# Substitutions in a nanobody directed at an Hpt domain

A surface that mixes exposed leucines with acidic side chains poses a chemical problem: a binder must cover the hydrocarbon without stranding nearby carboxylates away from water or a polar partner. The largely helical site examined here, on a bacterial Hpt domain-containing protein, was of this kind. All structures and all changes in binding were computational predictions, and none was checked experimentally.

Target sequence: MDFSVPAQRLGLEIEEYIDLIELFLETSETDISGMEKAAVVSDYAALAERSHSLKGSSGNLGLNEIYEKAKQIEANARNNSLEGLDNLLLHIKQQVVAITDSVKAQA

Starting nanobody (VHH): QVKLQESGGGLVQPGESLTLSCAVSVRGFEDYRLGWYRQAPGKQREMVASIYKESIMKYLDSVKGRFTVSRDNTKNTVKLQMNSLKPEDTAIYYCNAARVDADGVGIYWGQGTQVTVSS

This is the structural model for those sequences.
Amino acid sequence: MDFSVPAQRLGLEIEEYIDLIELFLETSETDISGMEKAAVVSDYAALAERSHSLKGSSGNLGLNEIYEKAKQIEANARNNSLEGLDNLLLHIKQQVVAITDSVKAQA
Amino acid sequence: QVKLQESGGGLVQPGESLTLSCAVSVRGFEDYRLGWYRQAPGKQREMVASIYKESIMKYLDSVKGRFTVSRDNTKNTVKLQMNSLKPEDTAIYYCNAARVDADGVGIYWGQGTQVTVSS
Repeated sequence: MDFSVPAQRLGLEIEEYIDLIELFLETSETDISGMEKAAVVSDYAALAERSHSLKGSSGNLGLNEIYEKAKQIEANARNNSLEGLDNLLLHIKQQVVAITDSVKAQA
Repeated sequence: QVKLQESGGGLVQPGESLTLSCAVSVRGFEDYRLGWYRQAPGKQREMVASIYKESIMKYLDSVKGRFTVSRDNTKNTVKLQMNSLKPEDTAIYYCNAARVDADGVGIYWGQGTQVTVSS
């Protein structure tokens, strides 16, 4: 994954952007776990809250694929729907793994 | 805007200790990851220690067991206790605050404080 374009768009050194990505990886683990927990009990409000958090953080970092999936989860949750949740979460988790691997390759 | 002010740097002998302190002027201090970076002449800036919330701490391998990072959310301060200092710890030390959430993204730096360990 090329971090140089989103770093430039945020006006950051690439090392600063990677540092924020590492912080994002910590916060995304919490948000994903919260979404899974909320889905088990059909807590749509909690699901919307956790997906909104992930949507915001990923969007602010220019992580568009995670942003779009979190946005869909949020929209569905606000309509009291778990439609597609398992697949959307799987794609988010796959993207988180890819980002983690990219950070390790740049160390 | 976020402002960071370091203090506590100085000249010391090998084996001595210093405590760096950073006052962070920001709302929502508890939501920030705080940290310390250093930059020696001719080298890239490197993370030395960070603390996210009260329990998620990370350290550069070469300082583990010698340096301790801590935060005080009531005083909006972050500190770095540096024990058993070595000449290779000589650098400008920068306080850092970072945030990534729905409310925003940002990374902010202090002006730096010099730590010199005589050889």

Residues were numbered sequentially along each chain, without an antibody numbering scheme. In the starting model, Val100, Val105 and Ile107 of the binder's CDR3 gathered around target Leu20. Binder Arg33 and Tyr37 engaged target Asp19, while binder Lys58 paired with target Glu26 and binder Trp109 hydrogen-bonded to target Glu16.

Each variant was made from and compared with the parent, meaning the best design so far. Substitutions, all in the binder, were carried forward only where stated.

## 1. p.Arg33Tyr

The CDR1 substitution p.Arg33Tyr merited attention because it greatly impaired predicted binding. Arginine had formed a salt bridge with target Asp19 and rested against Leu23. Tyrosine touched target Leu23 and Thr27 but offered no charge. Binder Tyr37 also lost its hydrogen bond to target Asp19, and binder Tyr52 lost its packing. Depriving the carboxylate of its partners probably accounted for much of the cost.

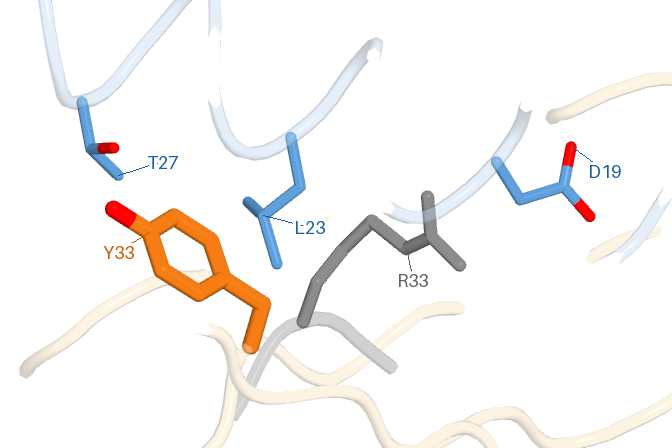
Close-up of p.Arg33Tyr, with the old side chain in gray, the new one in orange, and target Asp19, Leu23 and Thr27 in blue. These views use one predicted model apiece and draw its polar contacts as dashes; the description keeps to bonds found in a majority of the models.

## 2. p.Val100Met

For p.Val100Met, the computed consequence was much weaker binding. This CDR3 valine had nestled among target Leu20, Leu23, Phe24, Ser57 and Leu61. Methionine kept all but target Leu20, from which binder Ile107 also withdrew. Since both side chains are hydrophobic, the result suggested a preference for valine's compact, branched shape over a long, flexible one.

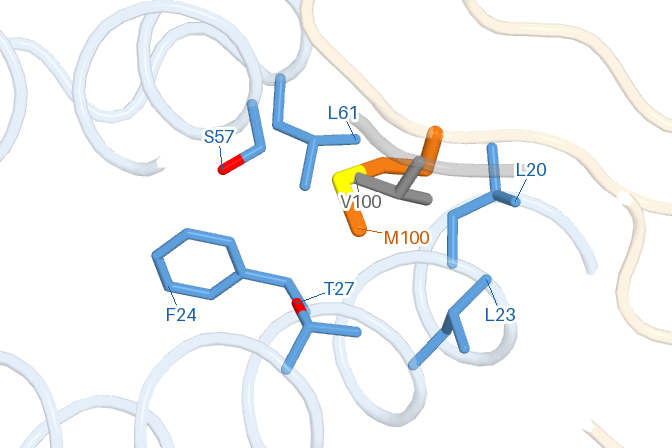
The p.Val100Met substitution among target Leu20, Leu23, Phe24, Thr27, Ser57 and Leu61.

## 3. p.Gly104Asn + p.Gly106Lys

When p.Gly104Asn + p.Gly106Lys was tried, modelled binding dropped sharply. Before and after, these CDR3 positions only grazed target Asn60 and Leu20, respectively. Binder Val100 lost target Phe24, although binder Ile56 reached target Glu26 and the backbone of binder Ala102 hydrogen-bonded to target Asn60. Glycine permits backbone shapes that other residues resist, so loop strain was plausible, but neither substitution could be singled out.

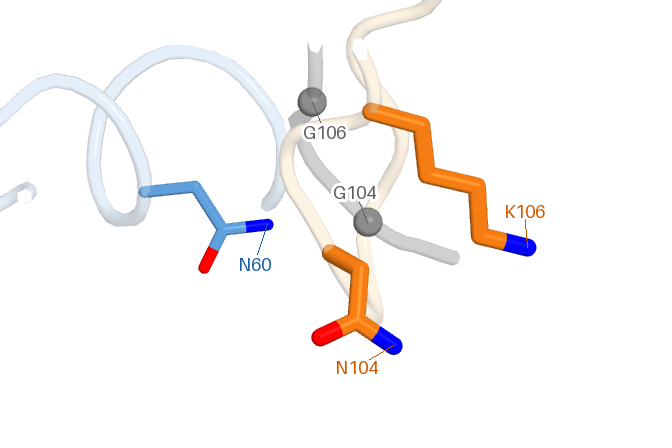
The p.Gly104Asn + p.Gly106Lys pair with target Asn60.

## 4. p.Gly106Ile

The p.Gly106Ile variant was of interest because it severely weakened predicted binding. Glycine had brushed target Leu20, whereas isoleucine found no lasting partner. Binder Ile56 gained target Glu26, but binder Val100 lost target Leu23 and Phe24, and binder Ile107 lost target Glu16. Bulk here appeared to disturb the packing of neighboring CDR3 residues while contributing none of its own.

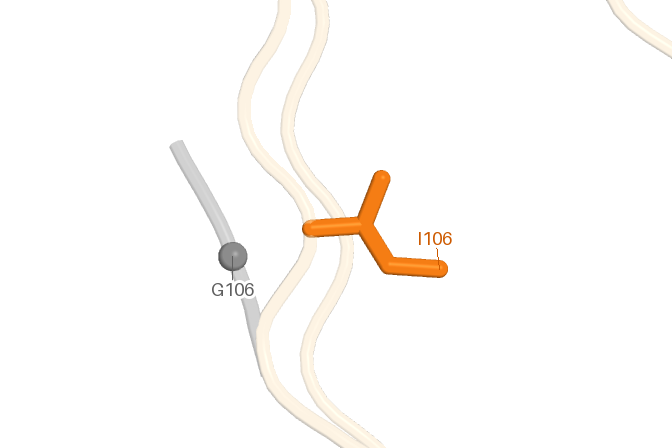
The p.Gly106Ile substitution, with no target residue near enough to be drawn.

## 5. p.Arg99Trp + p.Asp101Asn

With p.Arg99Trp + p.Asp101Asn, the predicted result was that binding held about level. In CDR3, position 99 stayed at the fringe of target Leu20 and Leu23, and position 101 kept its backbone hydrogen bond to target Asn60. Binder Tyr52 and Ala102 gained contacts while Val100 and Ile107 lost some. Neither original charge seemed essential, although opposing effects could have cancelled.

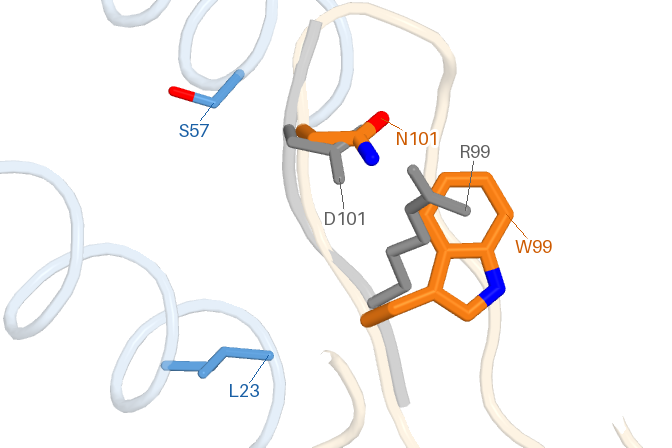
The p.Arg99Trp + p.Asp101Asn pair with target Leu23 and Ser57.

## 6. p.Asp101Val

On trying p.Asp101Val, binding fell in the model. The backbone hydrogen bond to target Asn60 survived, and binder Ala102 added its own, so the contacts did not explain the decline. A small polar residue such as aspartate or asparagine may have suited this part of the loop better than branched, nonpolar valine.

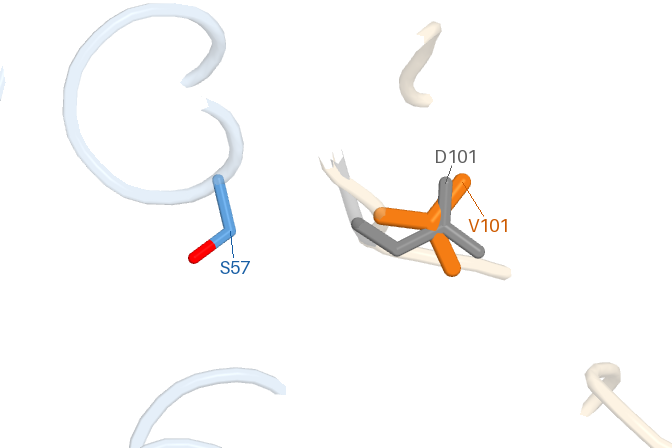
The p.Asp101Val substitution beside target Ser57.

## 7. p.Arg99Ser

The p.Arg99Ser substitution deserved a look because it impaired computed binding. Serine, like arginine, made only glancing contact with target Leu20 and Leu23, and binder Val105 gained packing against target Leu10. No lost contact explained the result. Given the earlier tolerance of tryptophan in a pair, a large side chain here perhaps helped to support the loop.

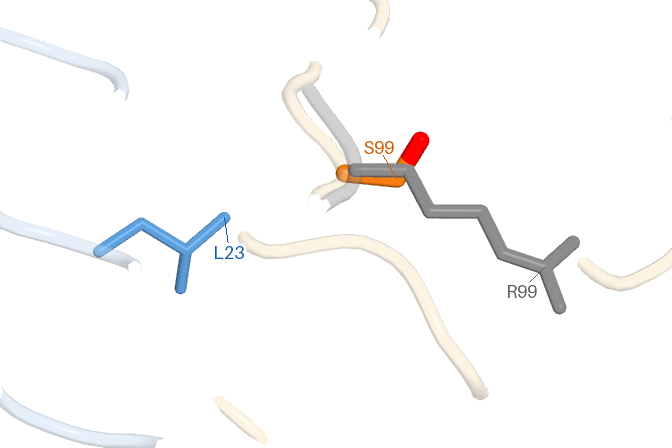
The p.Arg99Ser substitution beside target Leu23.

## 8. p.Tyr52Arg

For p.Tyr52Arg in CDR2, the predicted consequence was weaker binding. Tyrosine had lain against target Leu23 and Thr27. Arginine kept the former and formed a salt bridge with target Glu26, but binder Val100 lost target Phe24 and binder Ile107 lost target Leu20. The new ion pair may not have repaid the cost of dehydrating and accommodating a long, charged side chain.

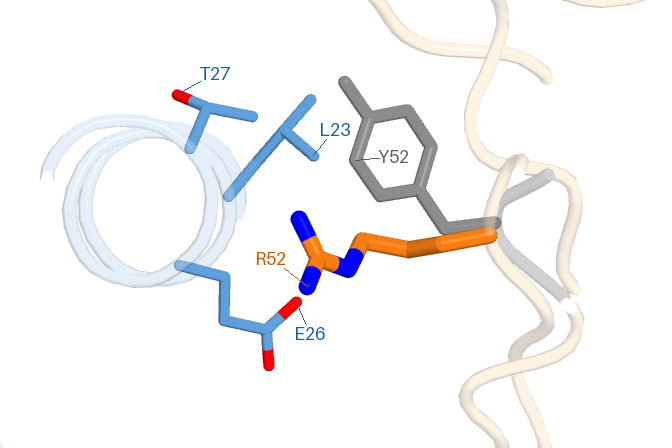
The p.Tyr52Arg substitution with target Leu23, Glu26 and Thr27.

## 9. p.Arg33Trp + p.Gly106Leu

When p.Arg33Trp + p.Gly106Leu was tried, modelled binding fell steeply. The nanobody could not be placed reliably, so no new contacts could be assigned. The pair removed the cation facing target Asp19 and added bulk at binder position 106. Each change resembled an earlier unfavorable one, but their shares could not be separated.

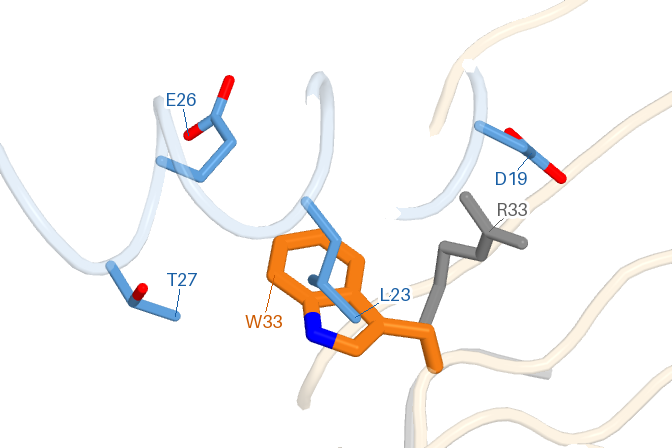
The p.Arg33Trp substitution, with the variant overlaid on the parent's pose, near target Asp19, Leu23, Glu26 and Thr27.

## 10. p.Arg99Asn + p.Gly106Met

The p.Arg99Asn + p.Gly106Met pair merited attention because it reduced predicted binding. Binder position 99 remained marginal to the interface, and methionine gave up glycine's light touch on target Leu20. Binder Tyr52 and Ala102 gained contacts, but binder Val100 lost target Leu23 and Phe24, as it had with p.Gly106Ile. Crowding at 106, a shorter side chain at 99, or both could have been responsible.

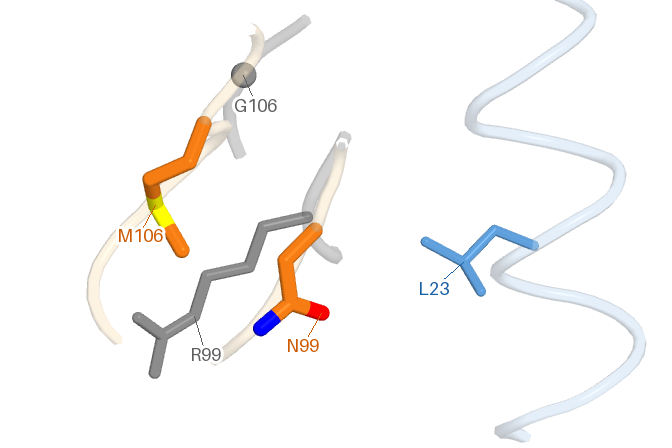
The p.Arg99Asn + p.Gly106Met pair with target Leu23.

## 11. p.Asp101Pro

With p.Asp101Pro, the computed result was far poorer binding. Aspartate had hydrogen-bonded through its backbone to target Asn60, whereas the proline variant gave no dependable bound arrangement. Proline restricts backbone rotation and lacks an amide hydrogen, and either property could have disrupted a segment that met the target through its main chain.

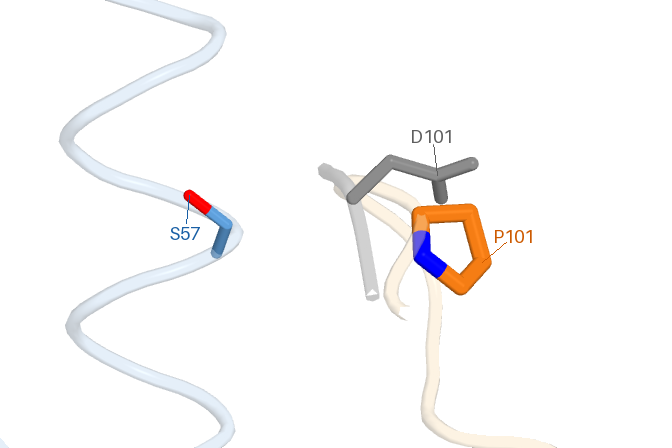
The p.Asp101Pro substitution with target Ser57.

## 12. p.Tyr52Asn

When p.Tyr52Asn was tried, binding held roughly steady in the model. Asparagine made no persistent contact in place of tyrosine's packing against target Leu23 and Thr27. The ring therefore seemed dispensable, and the earlier penalty at this position more likely came from introducing arginine than from removing tyrosine.

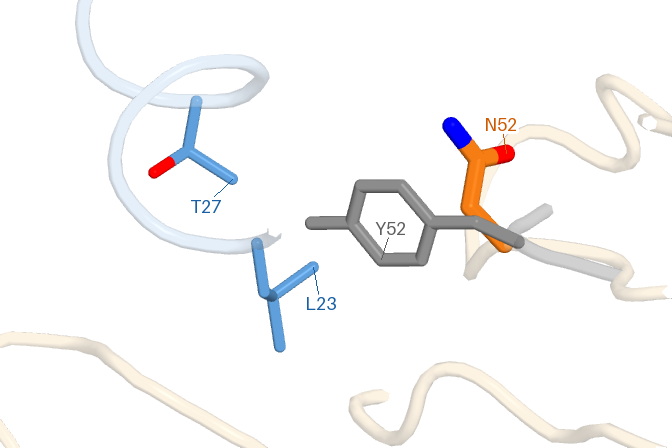
The p.Tyr52Asn substitution with target Leu23 and Thr27.

## 13. p.Ile107Arg

The CDR3 substitution p.Ile107Arg was of interest because it greatly weakened predicted binding. Isoleucine had lain across target Glu16, Asp19 and Leu20. Arginine kept target Leu20 and formed a salt bridge with Asp19. Binder Tyr52 and Ile56 gained target Glu26, but binder Trp109 lost its hydrogen bond to target Glu16 and binder Val100 lost target Phe24. Another cation probably offered little to an aspartate already paired with binder Arg33, while spoiling the local fit.

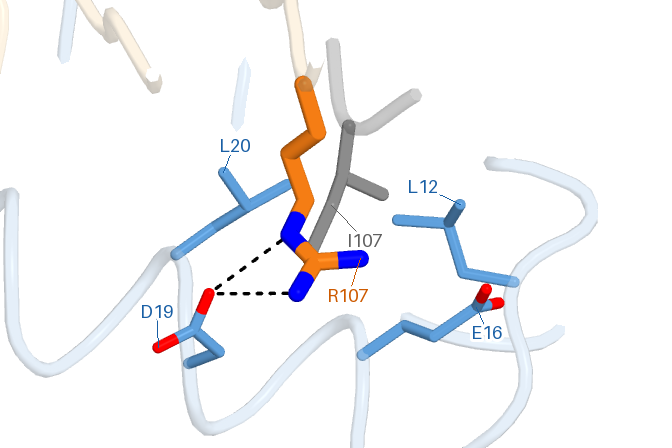
The p.Ile107Arg substitution with target Leu12, Glu16, Asp19 and Leu20.

## 14. p.Ala98Ile + p.Gly106Ala

For p.Ala98Ile + p.Gly106Ala, the predicted consequence was stronger binding. Alanine at CDR3 position 98 had scarcely reached target Leu20 and Leu23, whereas isoleucine settled against both and against Asp19. Binder Ala106, like glycine, only skimmed target Leu20. Binder Ile107 also reached target Leu12, and the backbone of binder Ala102 bonded to target Asn60. Filling space over the leucines was the likeliest explanation, although neither substitution was tested alone. Both passed into the new parent.

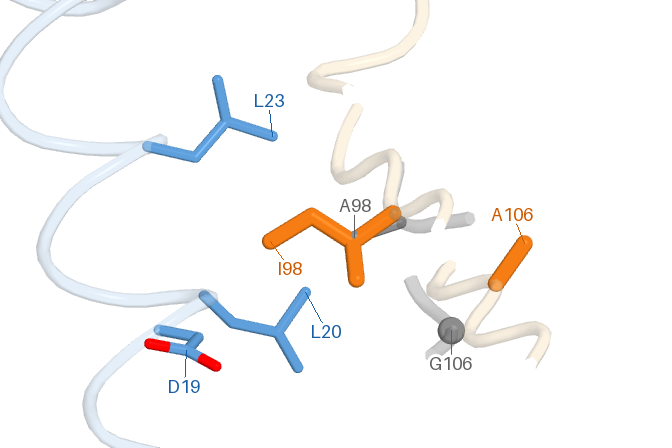
The p.Ala98Ile + p.Gly106Ala pair with target Asp19, Leu20 and Leu23.

## 15. p.Val105Ile

When p.Val105Ile was tried, modelled binding rose. In the parent, this CDR3 valine had rested only on target Leu20, while isoleucine also reached target Leu10 and Asn60. The extra carbon apparently extended the buried surface while preserving the branched shape next to the backbone. This variant became the parent.

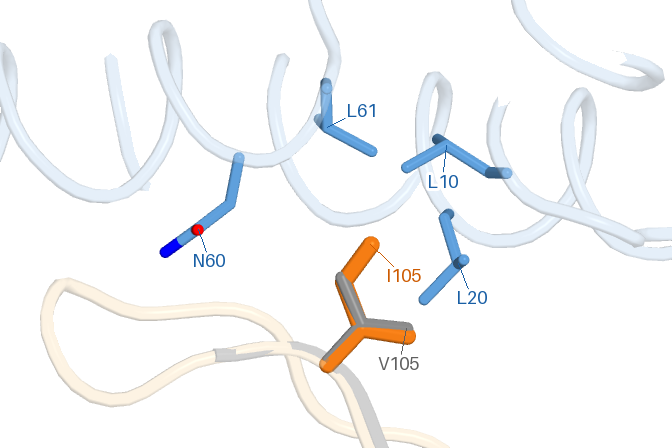
The p.Val105Ile substitution with target Leu10, Leu20, Asn60 and Leu61.

## 16. p.Met57Phe

The p.Met57Phe substitution deserved a look because it left predicted binding about unchanged. Neither side chain at this CDR2 position engaged the target consistently, so the ring presumably had no target surface to bury. A salt bridge appeared between binder Lys58 and target Glu22 without evident net benefit.

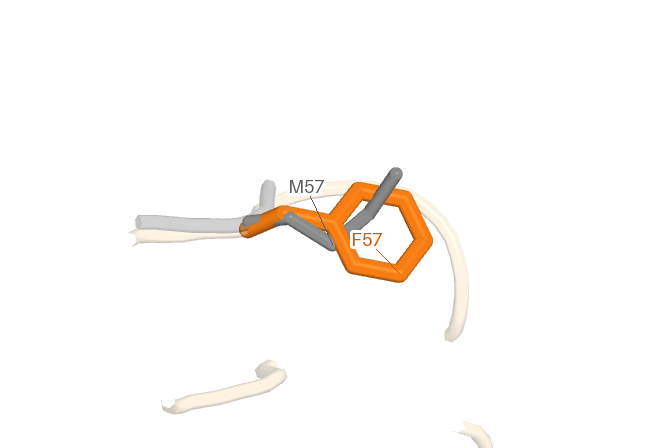
The p.Met57Phe substitution, with no target residue close enough to be shown.

## 17. p.Arg33Lys

With p.Arg33Lys, the computed result was that binding stayed much the same. Lysine preserved the salt bridge to target Asp19 and the packing against Leu23, and also paired with target Glu22. Set beside the aromatic replacements, this suggested that the position needed a positive charge on a flexible chain, which either basic residue could supply.

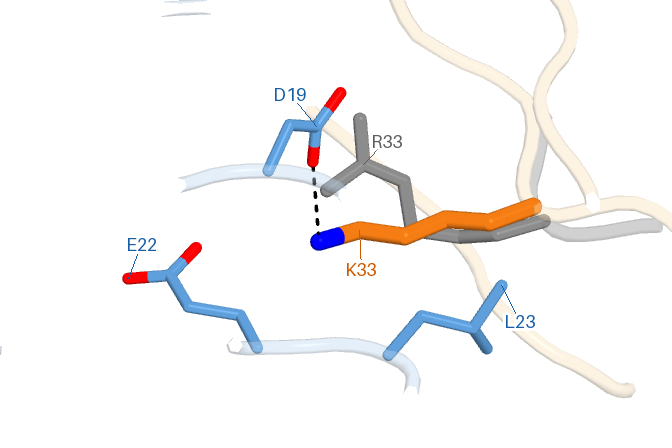
The p.Arg33Lys substitution with target Asp19, Glu22 and Leu23.

## 18. p.Ile56Pro

When p.Ile56Pro was tried, binding increased in the model. Isoleucine had leaned on target Glu26, whereas proline had no stable contact, and binder Lys58 gained a salt bridge to target Glu22. That bridge had also appeared with p.Met57Phe to no advantage, so the contacts alone did not explain the gain. Proline may have stiffened CDR2 in a suitable shape. The substitution was carried forward.

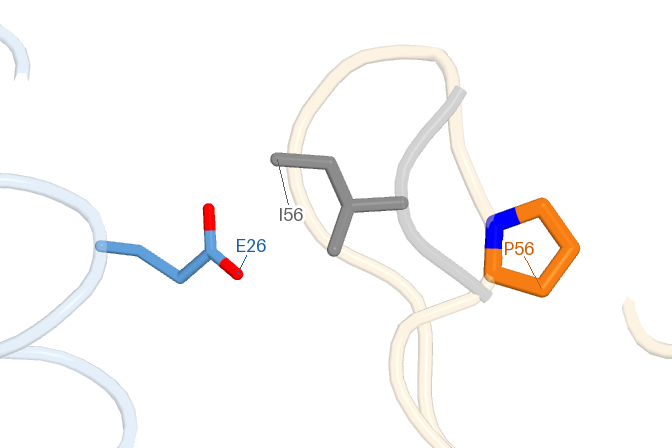
The p.Ile56Pro substitution beside target Glu26.

## 19. p.Gly104Phe

The p.Gly104Phe variant merited attention because it impaired predicted binding. Phenylalanine, like glycine, merely grazed target Asn60, leaving no explanation in the contacts. Together with the earlier pair that placed asparagine here, the result suggested that CDR3 benefited from glycine's backbone freedom at this position.

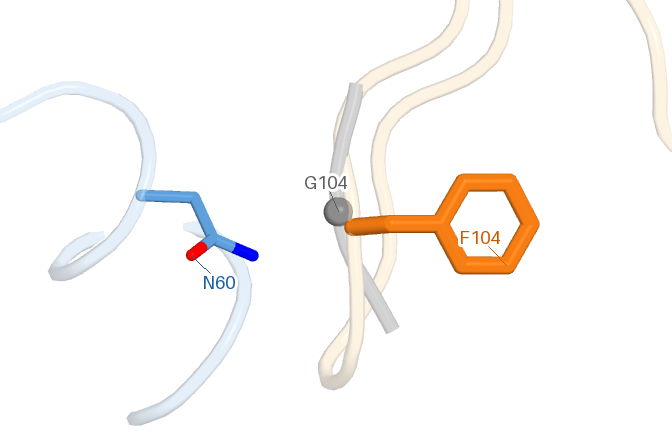
The p.Gly104Phe substitution beside target Asn60.

## The resulting design and the preferences of the site

The best design overall was variant 18, which carried p.Ile56Pro + p.Ala98Ile + p.Val105Ile + p.Gly106Ala. It was predicted to bind far better than the starting nanobody, and its interface was modelled with confidence.

Final sequence: QVKLQESGGGLVQPGESLTLSCAVSVRGFEDYRLGWYRQAPGKQREMVASIYKESPMKYLDSVKGRFTVSRDNTKNTVKLQMNSLKPEDTAIYYCNAIRVDADGIAIYWGQGTQVTVSS

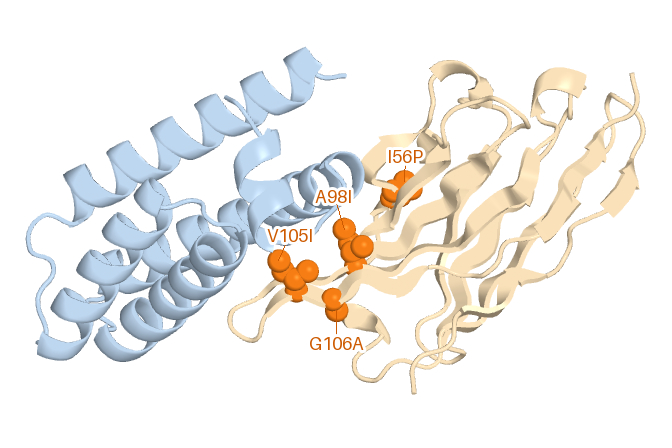
The whole final complex, with the target in pale blue, the binder in pale orange, and side chains that differ from the start as orange spheres.

The predictions favored branched aliphatic side chains over the target's leucines. Binder Ile98, Val100, Ile105 and Ile107 surrounded target Leu20 and between them reached target Leu10, Leu12, Leu23 and Leu61. The supporting loop fared best with glycine at 104, a small residue at 106, a large one at 99 and a small polar one at 101, whose backbone joined that of Ala102 in bonding to target Asn60.

Along the acidic border, the predictions favored arginine or lysine at binder position 33, facing target Asp19 alongside binder Tyr37. Binder Arg45, Lys58 and Trp109 met target Glu15, Glu22 and Glu16, respectively, although these positions were never varied. In CDR2, proline was preferred to isoleucine at 56, while 52 tolerated asparagine and 57 phenylalanine.

The changes to avoid in the binder, according to the models, were aromatic residues at 33, methionine at 100, valine or proline at 101, and bulk at 104 or 106. Arginine at 52 or 107 was also disfavored despite forming a salt bridge, so even on this acidic surface an added ion pair did not ensure better predicted binding.